The binder covered a patch on a bacterial GIY-YIG domain-containing protein made up of one face of a helix and the adjoining loop and strand. The helix offered nonpolar side chains among glutamates and lysines, while the loop and strand were rich in acidic residues.

Target sequence: MDKSAIKKAYKHTKQPMGVYRIRNSQNDKVFIGFATDLPARFNRHKAELKFGSHRNSELQGIWNSFGESAFEFEILDVLDHEKNTQASPVEELHVLAEMWFQKLKKTGDSIVYLKNG

Starting binder, a helical miniprotein of 93 residues: DDEDDEDDEGRREYVRRRAEILKRLYDAFEKNPDFFTRSEREFFRIWASRLEDLFDEFDPKNYAKKERKLEILADLIIRRIRRIAERRRRRRQ

Here is the predicted structure of the unmutated complex.
């Protein structure tokens, strides 16, 4: 099978977009983000954390201290965007993620909002 | 003088939109009380609370930004209610 054809087919496949949580099982620290391509965003986080180049220094520090096995990447909500709406997917994701952030903040957990997703 | 009338009209429209959105949410909830899962009902309550917070934060100088956020939030809620209702109807056929 042609790997180029597989990669092209993947690009044309609609990927889930939504709000996600990165959670450290060892200290209950939680990071909230959003993405228009959730699988790709999770892979980018993991790659940056493994390389040591993640722009969120707190997340990088906790990753370095506890290691990959202590972390869970979880989808919290999937955005079903409609093309005929006035708002862009990013605008809708920002609103949805803010709602999840406020909901989880009320539980008393230590929550960090990744404003850029 | 005219500024006061514009502020009052903007405030009345904001209140009207809040009432309309809340009525849609209550109608969907009351018609089918078992329609939502526990998680969906909790999420609905958070959405309603945020809408009320936005109305409490009304400021004529920031109205356009808050109006757009309110519109996006309302559309997301209504879309979710609609899709849940559609899924329930398909399962009953």
């Amino acid at each position: 099978m042609d790997k180029s054809a597989i990669k092209k087919a993947y690009k044309h496949t609609k990927q889930p977009m939504g709000v996600y949580r990165i959670r450290n099982s060892q200290n209950d620290k939680v990071f909230i983000g959003f993405a228009t391509d959730l699988p790709a965003r999770f892979n980018r986080h993991k790659a940056e954390l493994k390389f040591g180049s993640h722009r969120n220094s707190e997340l990088q520090g906790i990753w370095n201290s506890f290691g990959e096995s202590a972390f869970e990447f979880e989808i919290l909500d999937v955005l079903d965007h409609e093309k005929n709406t006035q708002a862009s997917p990013v605008e809708e994701l920002h609103v949805l993620a803010e709602m999840w952030f406020q909901k989880l903040k009320k539980t008393g957990d230590s929550i960090v909002y990744l404003k850029n997703g | 003088d005219d500024e006061d009338d514009e502020d009052d009209e903007g405030r009345r429209e904001y209140v009207r939109r809040r009432a309309e959105i809340l009525k849609r949410l209550y109608d969907a909830f009351e018609k089918n009380p078992d329609f939502f899962t526990r998680s969906e009902r909790e999420f609905f309550r958070i959405w309603a609370s945020r809408l009320e917070d936005l109305f409490d934060e009304f400021d004529p100088k920031n109205y356009a930004k808050k109006e757009r956020k309110l519109e996006i939030l309302a559309d997301l809620i209504i879309r979710r209610i609609r899709r849940i209702a559609e899924r329930r109807r398909r399962r009953r056929q």

All structures and outcomes described here were computed, and none was measured.

At the start, the binder's third helix laid I72, L73 and L76 against the target around V95. Binder residues R68 and K69 formed salt bridges with the target's E91 and E98, while R79, R80 and R83 met the acidic group of D77, D80, E82 and E92. From the binder's second helix, W47 and R50 reached the target's M99. Each round altered the best design so far, called the baseline.

Round 1 made the substitution L76F in the third helix, where the leucine had rested against the target's E92 and V95. The variant was predicted to be a far worse binder than the baseline. It could not be placed reliably on the target, so its contacts were unknown. A rigid aromatic ring may have been a poor fit for the space the leucine had filled.

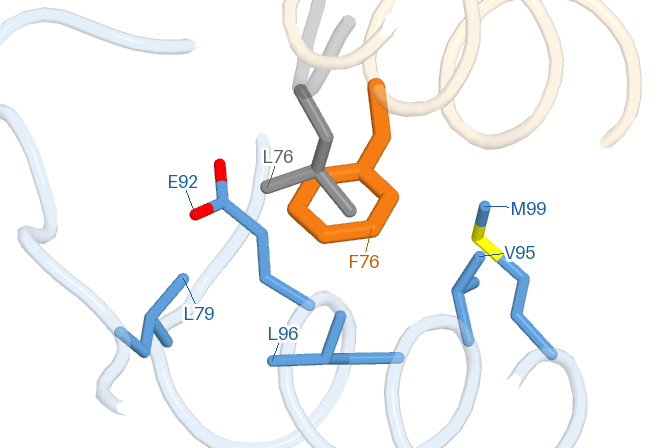
L76F near target residues E92, V95 and L96, with the old side chain in gray, the new one in orange and the target's residues in blue. These views use one predicted model apiece and draw its polar contacts as dashes; the description keeps to bonds found in a majority of the models.

Round 2 combined I46F in the second helix with L73I in the third. I46 had only grazed the target's M99, and L73 had touched V95. The modelled interaction gained strength over the baseline, and both substitutions were carried forward. F46 lay against the target's K106, while I73 kept V95 and added M99. Each plausibly buried more nonpolar surface, since even lysine offers a hydrocarbon stem to a ring, but their contributions could not be separated.

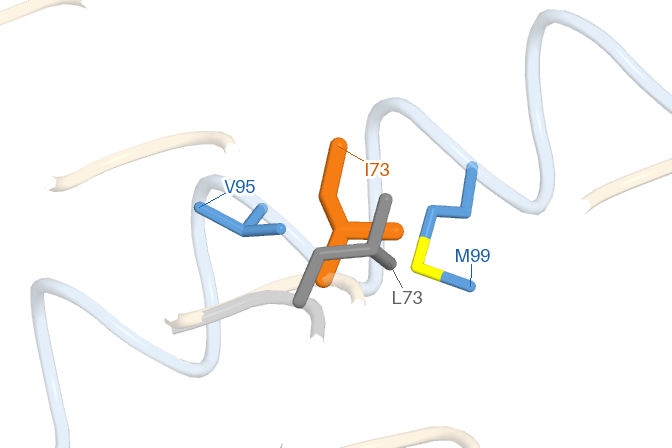
L73I beside target residues V95 and M99.

Round 3 paired F43I with F46L, both in the second helix. F43 had no lasting contact with the target at this stage, whereas F46 leaned on K106. The pair was predicted to make a looser binder than the baseline. Neither new side chain held on to the target. The shorter reach of leucine at 46 was a plausible cause, although a contribution from F43I could not be excluded.

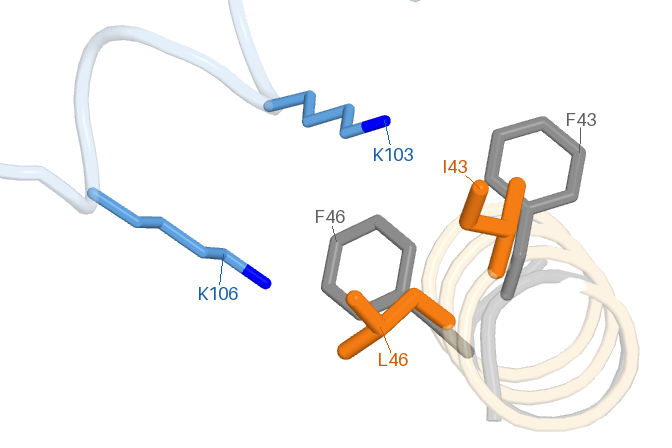
F46L and F43I with target residues K103 and K106.

Round 4 introduced I72F and L76Y. I72 had sat against the target's A87, E92 and V95, and in this baseline L76 touched L96. If tested, the variant would be expected to come out far behind the baseline. No dependable bound arrangement emerged. Aromatic rings a helical turn apart may have crowded the middle of the interface. That reading agreed with L76F, but left the effect of I72F alone unknown.

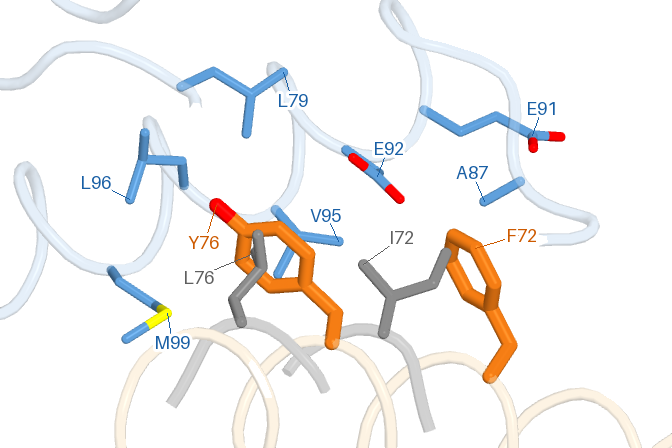
L76Y and I72F among target residues A87, E92, V95 and L96.

Round 5 tried W47M in the second helix, replacing a tryptophan that lay on the target's M99. The computed outcome, relative to the baseline, was a loss. The methionine still touched M99, so the difference was not a matter of which residue was reached. A thin, flexible chain probably covered that surface less fully than the broad indole ring.

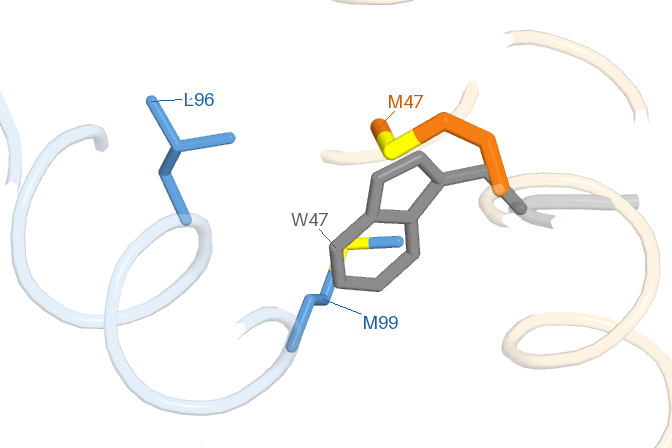
W47M near target residues L96 and M99, with the old binder laid onto the new pose.

Round 6 brought together N62K and R79S in the third helix. N62 had no regular partner on the target. R79 had lain along the target's E82, formed salt bridges with E82 and E92, and hydrogen-bonded to the backbone of D80. These substitutions made for a worse predicted binder than the baseline. K62 found no partner either, S79 only brushed E82, and the binder's R82 also lost a salt bridge to E82. The likeliest reason was that a short, neutral serine could neither span this acidic region nor offset its charge.

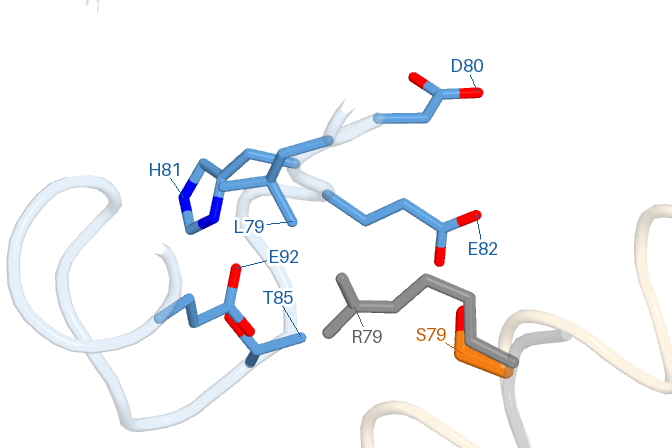
R79S with target residues D80, E82 and E92.

Round 7 combined F43K with R79N, replacing the phenylalanine that lacked a steady contact and the arginine that linked the target's D80, E82 and E92. In the prediction, this variant was a far worse binder than the baseline. N79 still touched E82, but the salt bridges and backbone hydrogen bond were gone, and K43 did not engage the target. The result again suggested a need for arginine at 79. The contacts did not explain why the loss exceeded that of round 6, and F43K may have shared in it.

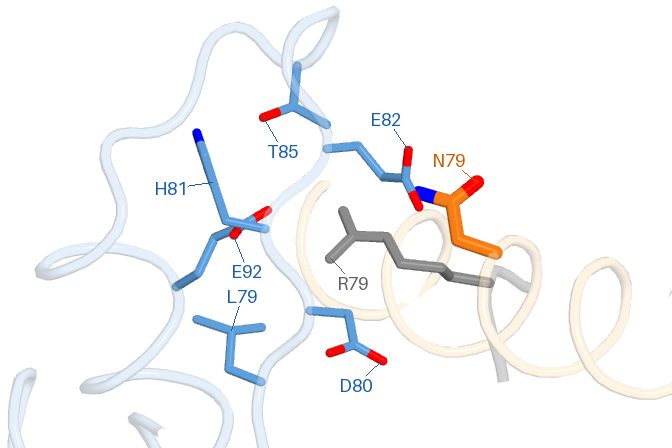
R79N with target residues D80, E82 and E92.

Round 8 made P33Q in the first helix and R50Y in the second. P33 had no persistent target contact, and R50 by now only skimmed the target's Q102. The interaction was computed to be stronger than the baseline's, and both substitutions were kept. Y50 settled against M99 and Q102, while Q33 stayed out of the interface. A flat ring probably covered these uncharged side chains better than arginine had. Removing a proline might also have steadied the first helix, so the gain belonged to the pair.

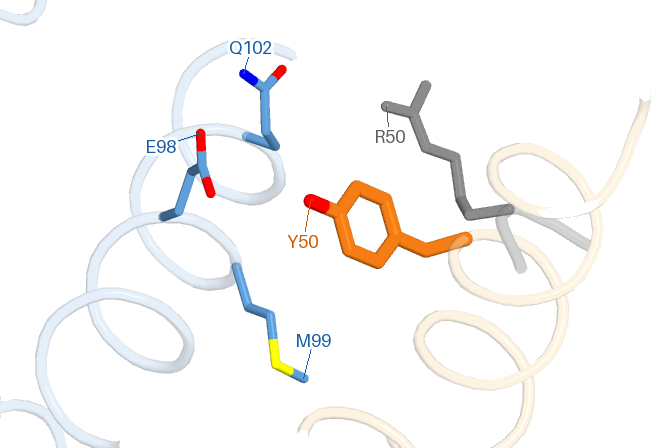
R50Y beside target residues E98, M99 and Q102.

Round 9 tested L76H, at a leucine then nestled against the target's E92, V95 and L96. The substitution was predicted to make the binder far looser than the baseline. The histidine hydrogen-bonded to the target's D77 and touched L79 and L96, leaving E92 and V95. Elsewhere, binder W47 gained W100 and K69 gained V95, but F43 lost the contacts it had by then made with W100 and K103, and F46 lost K106. The polar ring apparently shifted the fit, at a cost its hydrogen bond did not repay.

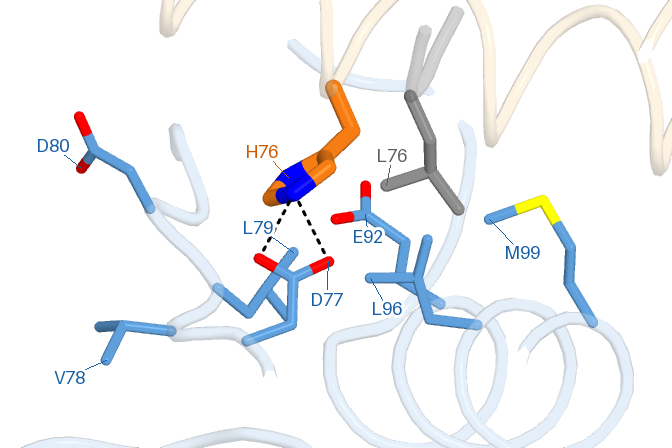
L76H among target residues D77, L79, E92 and L96.

Round 10 made the single substitution F43L, where the phenylalanine now lay against the target's W100 and K103. In a test, this variant would be expected to finish ahead of the baseline, and it became the new baseline. L43 kept both partners. In addition, binder F46 reached Q102, while W47 touched W100 and hydrogen-bonded to the backbone of M99. The smaller side chain seemed to let the second helix seat more closely, improving the contacts of its neighbours.

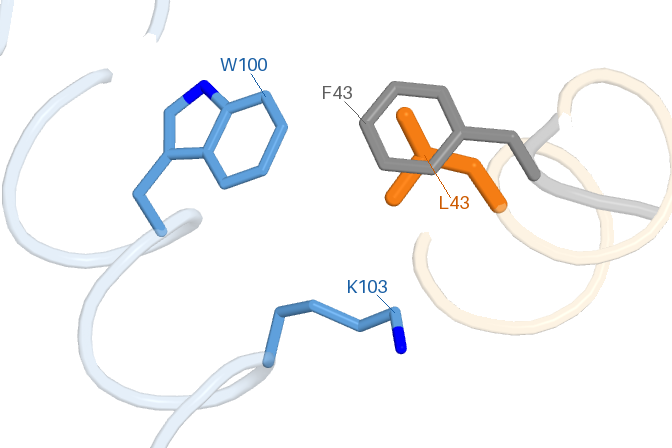
F43L beside target residues W100 and K103.

Round 11 made E3D near the start of the first helix, at a glutamate with no stable target contact. The predicted outcome against the baseline was a wash, and the substitution was not retained. The aspartate also stayed clear of the target. Shortening a remote side chain while preserving its charge presumably left the interface undisturbed.

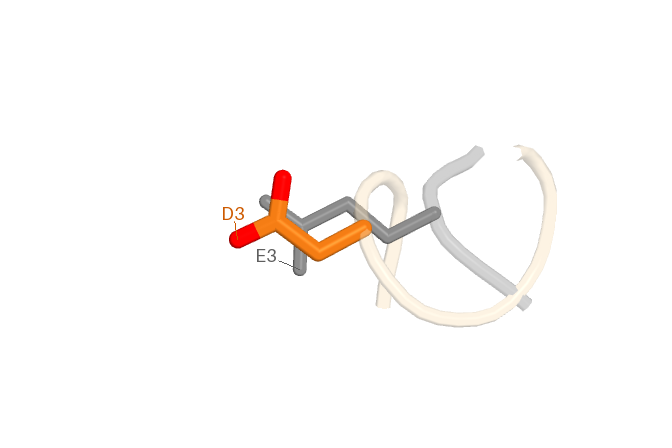
E3D, with no target residue close enough to be drawn.

Round 12 exchanged two residue types in the second helix through L43W and W47L. L43 had touched the target's W100 and K103, while W47 had covered M99 and W100 and bonded to the M99 backbone. The exchange made for a far worse modelled binder than the baseline. W43 retained only K103, and L47 only its nonpolar contact with M99. Binder F46 also lost Q102, and L76 lost L96. Bulk seemed useful at 47 and unwelcome at 43, consistent with the single substitutions at each position.

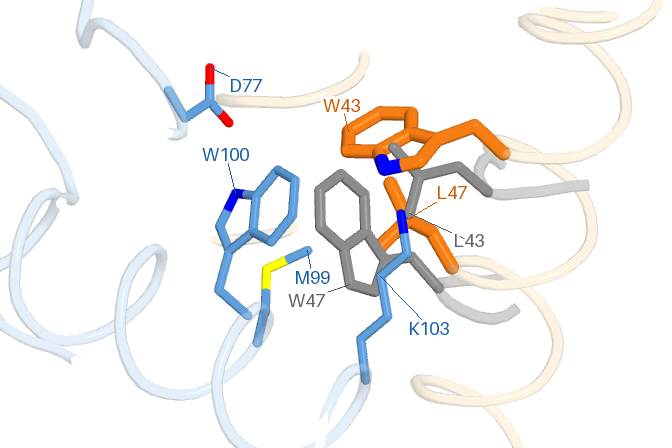
W47L and L43W with target residues M99, W100 and K103.

Round 13 applied L76H to the baseline that now carried L43, again replacing a leucine in contact with the target's E92, V95 and L96. The variant was computed to bind far worse than that baseline. H76 hydrogen-bonded to D77 and lay against D77, L79 and L96. Binder W47 and Y50 picked up the target's K103, with Y50 bonding to its backbone, but L43 lost W100 and K103, and F46 lost Q102. As in round 9, the histidine appeared to disturb the seating of the neighbouring helix.

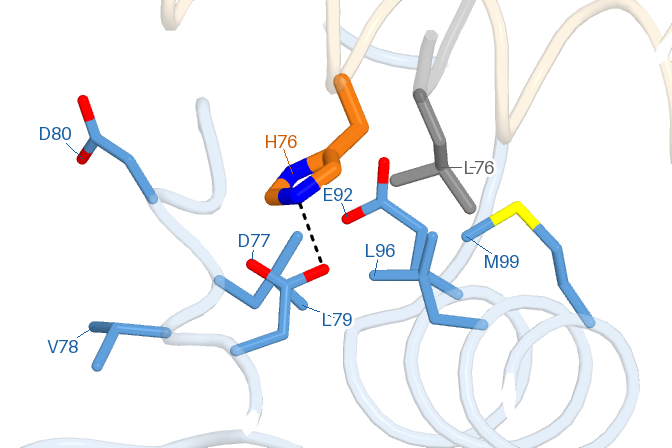
L76H with target residues D77, L79, E92 and L96.

Round 14 combined I73R with L76V. I73 had touched the target's V95 and M99, and L76 had touched E92, V95 and L96. The predicted interaction lost strength against the baseline. V76 kept the leucine's partners, while R73 kept V95, gave up M99 and formed a salt bridge with E98. Binder R83 gained contact with D80, but K69 lost its bridge to E98, R79 lost its bridge to E82, and I72 lost E91. The new ion pair thus seemed merely to replace an existing one, and valine may have filled its site less well. Neither substitution could be blamed alone.

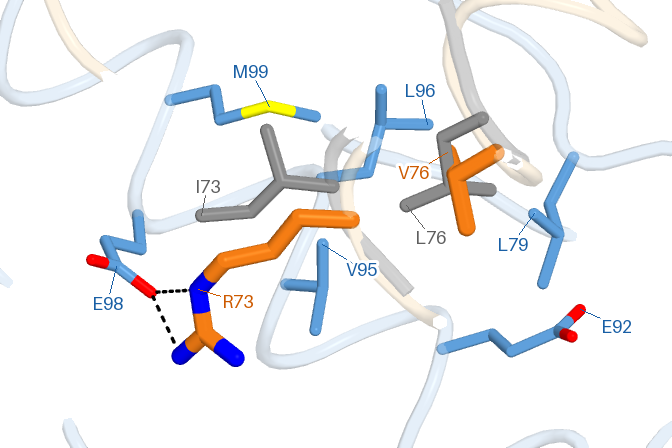
L76V and I73R among target residues V95, L96, E98 and M99.

Round 15 tried R68I in the third helix. The arginine had lain along the target's E91, formed a salt bridge with it and hydrogen-bonded to the backbone of Q86. The binder was predicted to be neither tighter nor looser than the baseline, which stayed as it was. I68 made no sustained contact, and binder I72 lost E91. The arginine's bonds probably added little net strength, as often happens where water competes for polar groups at an interface edge.

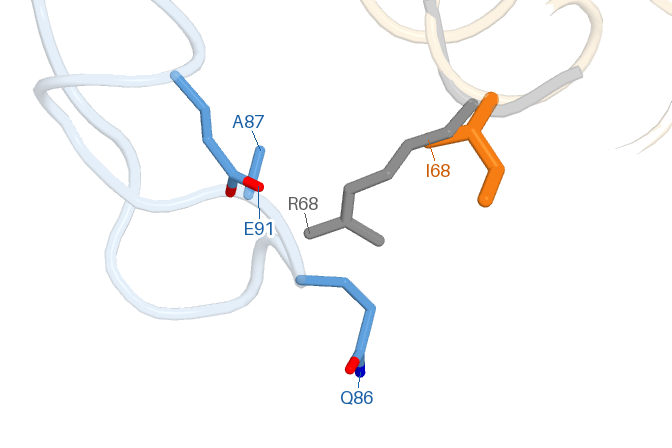
R68I near target residues Q86, A87 and E91.

Round 16 paired R68M with L76H, replacing the arginine bonded to the target's Q86 and E91 and the leucine set against E92, V95 and L96. If tested, the pair would be expected to fall far behind the baseline. M68 scarcely reached E91, and H76 again bonded to D77 while touching L96. Binder K69 gained V95, but F46 lost Q102, I72 lost E91, and W47 lost its backbone hydrogen bond. L76H was the probable cause, since it had done comparable harm alone and position 68 had tolerated isoleucine.

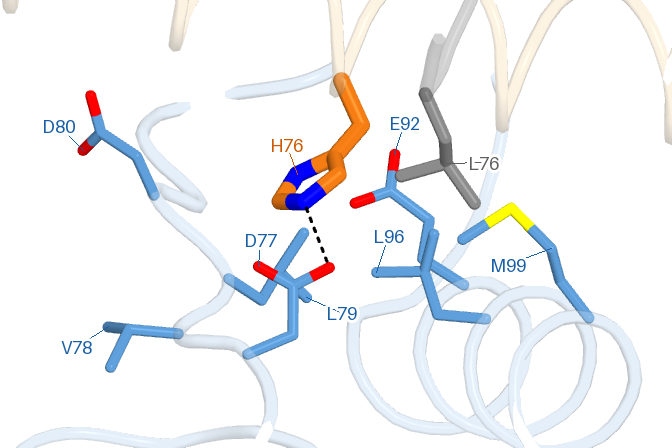
L76H near target residues D77, L79, E92 and L96.

Round 17 made L76E, at the same leucine lying against the target's E92, V95 and L96. The computed result, compared with the baseline, was a large loss. No trustworthy placement on the target was found. A carboxylate here would probably have been stripped of water by nonpolar neighbours and repelled by E92.

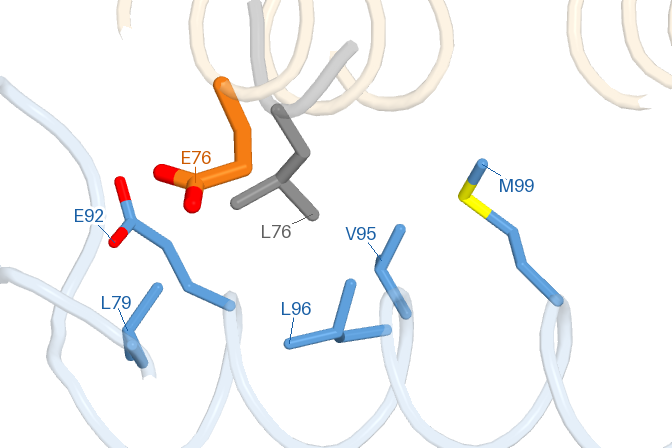
L76E among target residues L79, E92, V95 and L96.

The best design overall was the one reached in round 10, carrying P33Q, F43L, I46F, R50Y and L73I. It was predicted to bind far better than the starting design, and its interface was modelled with confidence.

Final sequence: DDEDDEDDEGRREYVRRRAEILKRLYDAFEKNQDFFTRSERELFRFWASYLEDLFDEFDPKNYAKKERKLEIIADLIIRRIRRIAERRRRRRQ

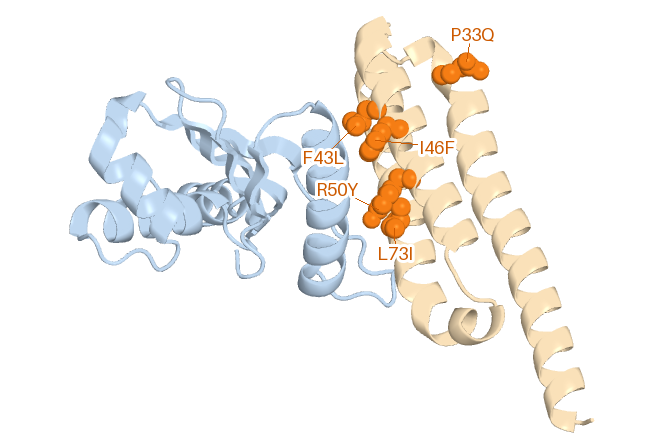
The whole final complex, with the target in pale blue, the binder in pale orange and the side chains that differ from the start as orange spheres.

The predictions favored an aliphatic centre on the binder's third helix, with I72, I73, L76 and I77 covering the target's V95, L96 and M99. Leucine at 76 was the clearest preference. Aromatic, polar or acidic replacements all came with large predicted losses, and valine, tried alongside I73R, with a more moderate one.

On the second helix, they favored leucine over a bulkier ring at 43, facing the target's W100 and K103, and tryptophan at 47, covering M99 and W100. Aromatic residues at 46 and 50 suited the stretch from M99 to K106, although each was introduced with a second substitution.

Toward the acidic loop and strand, the predictions favored a long, positive side chain at 79, joining the target's D80, E82 and E92. Binder K69, R80 and R83 supplied further salt bridges but were never varied, whereas the bridge from R68 appeared dispensable. The changes to avoid were shrinking W47, neutralizing R79, and trading the close nonpolar fit at the centre for a new hydrogen bond or ion pair.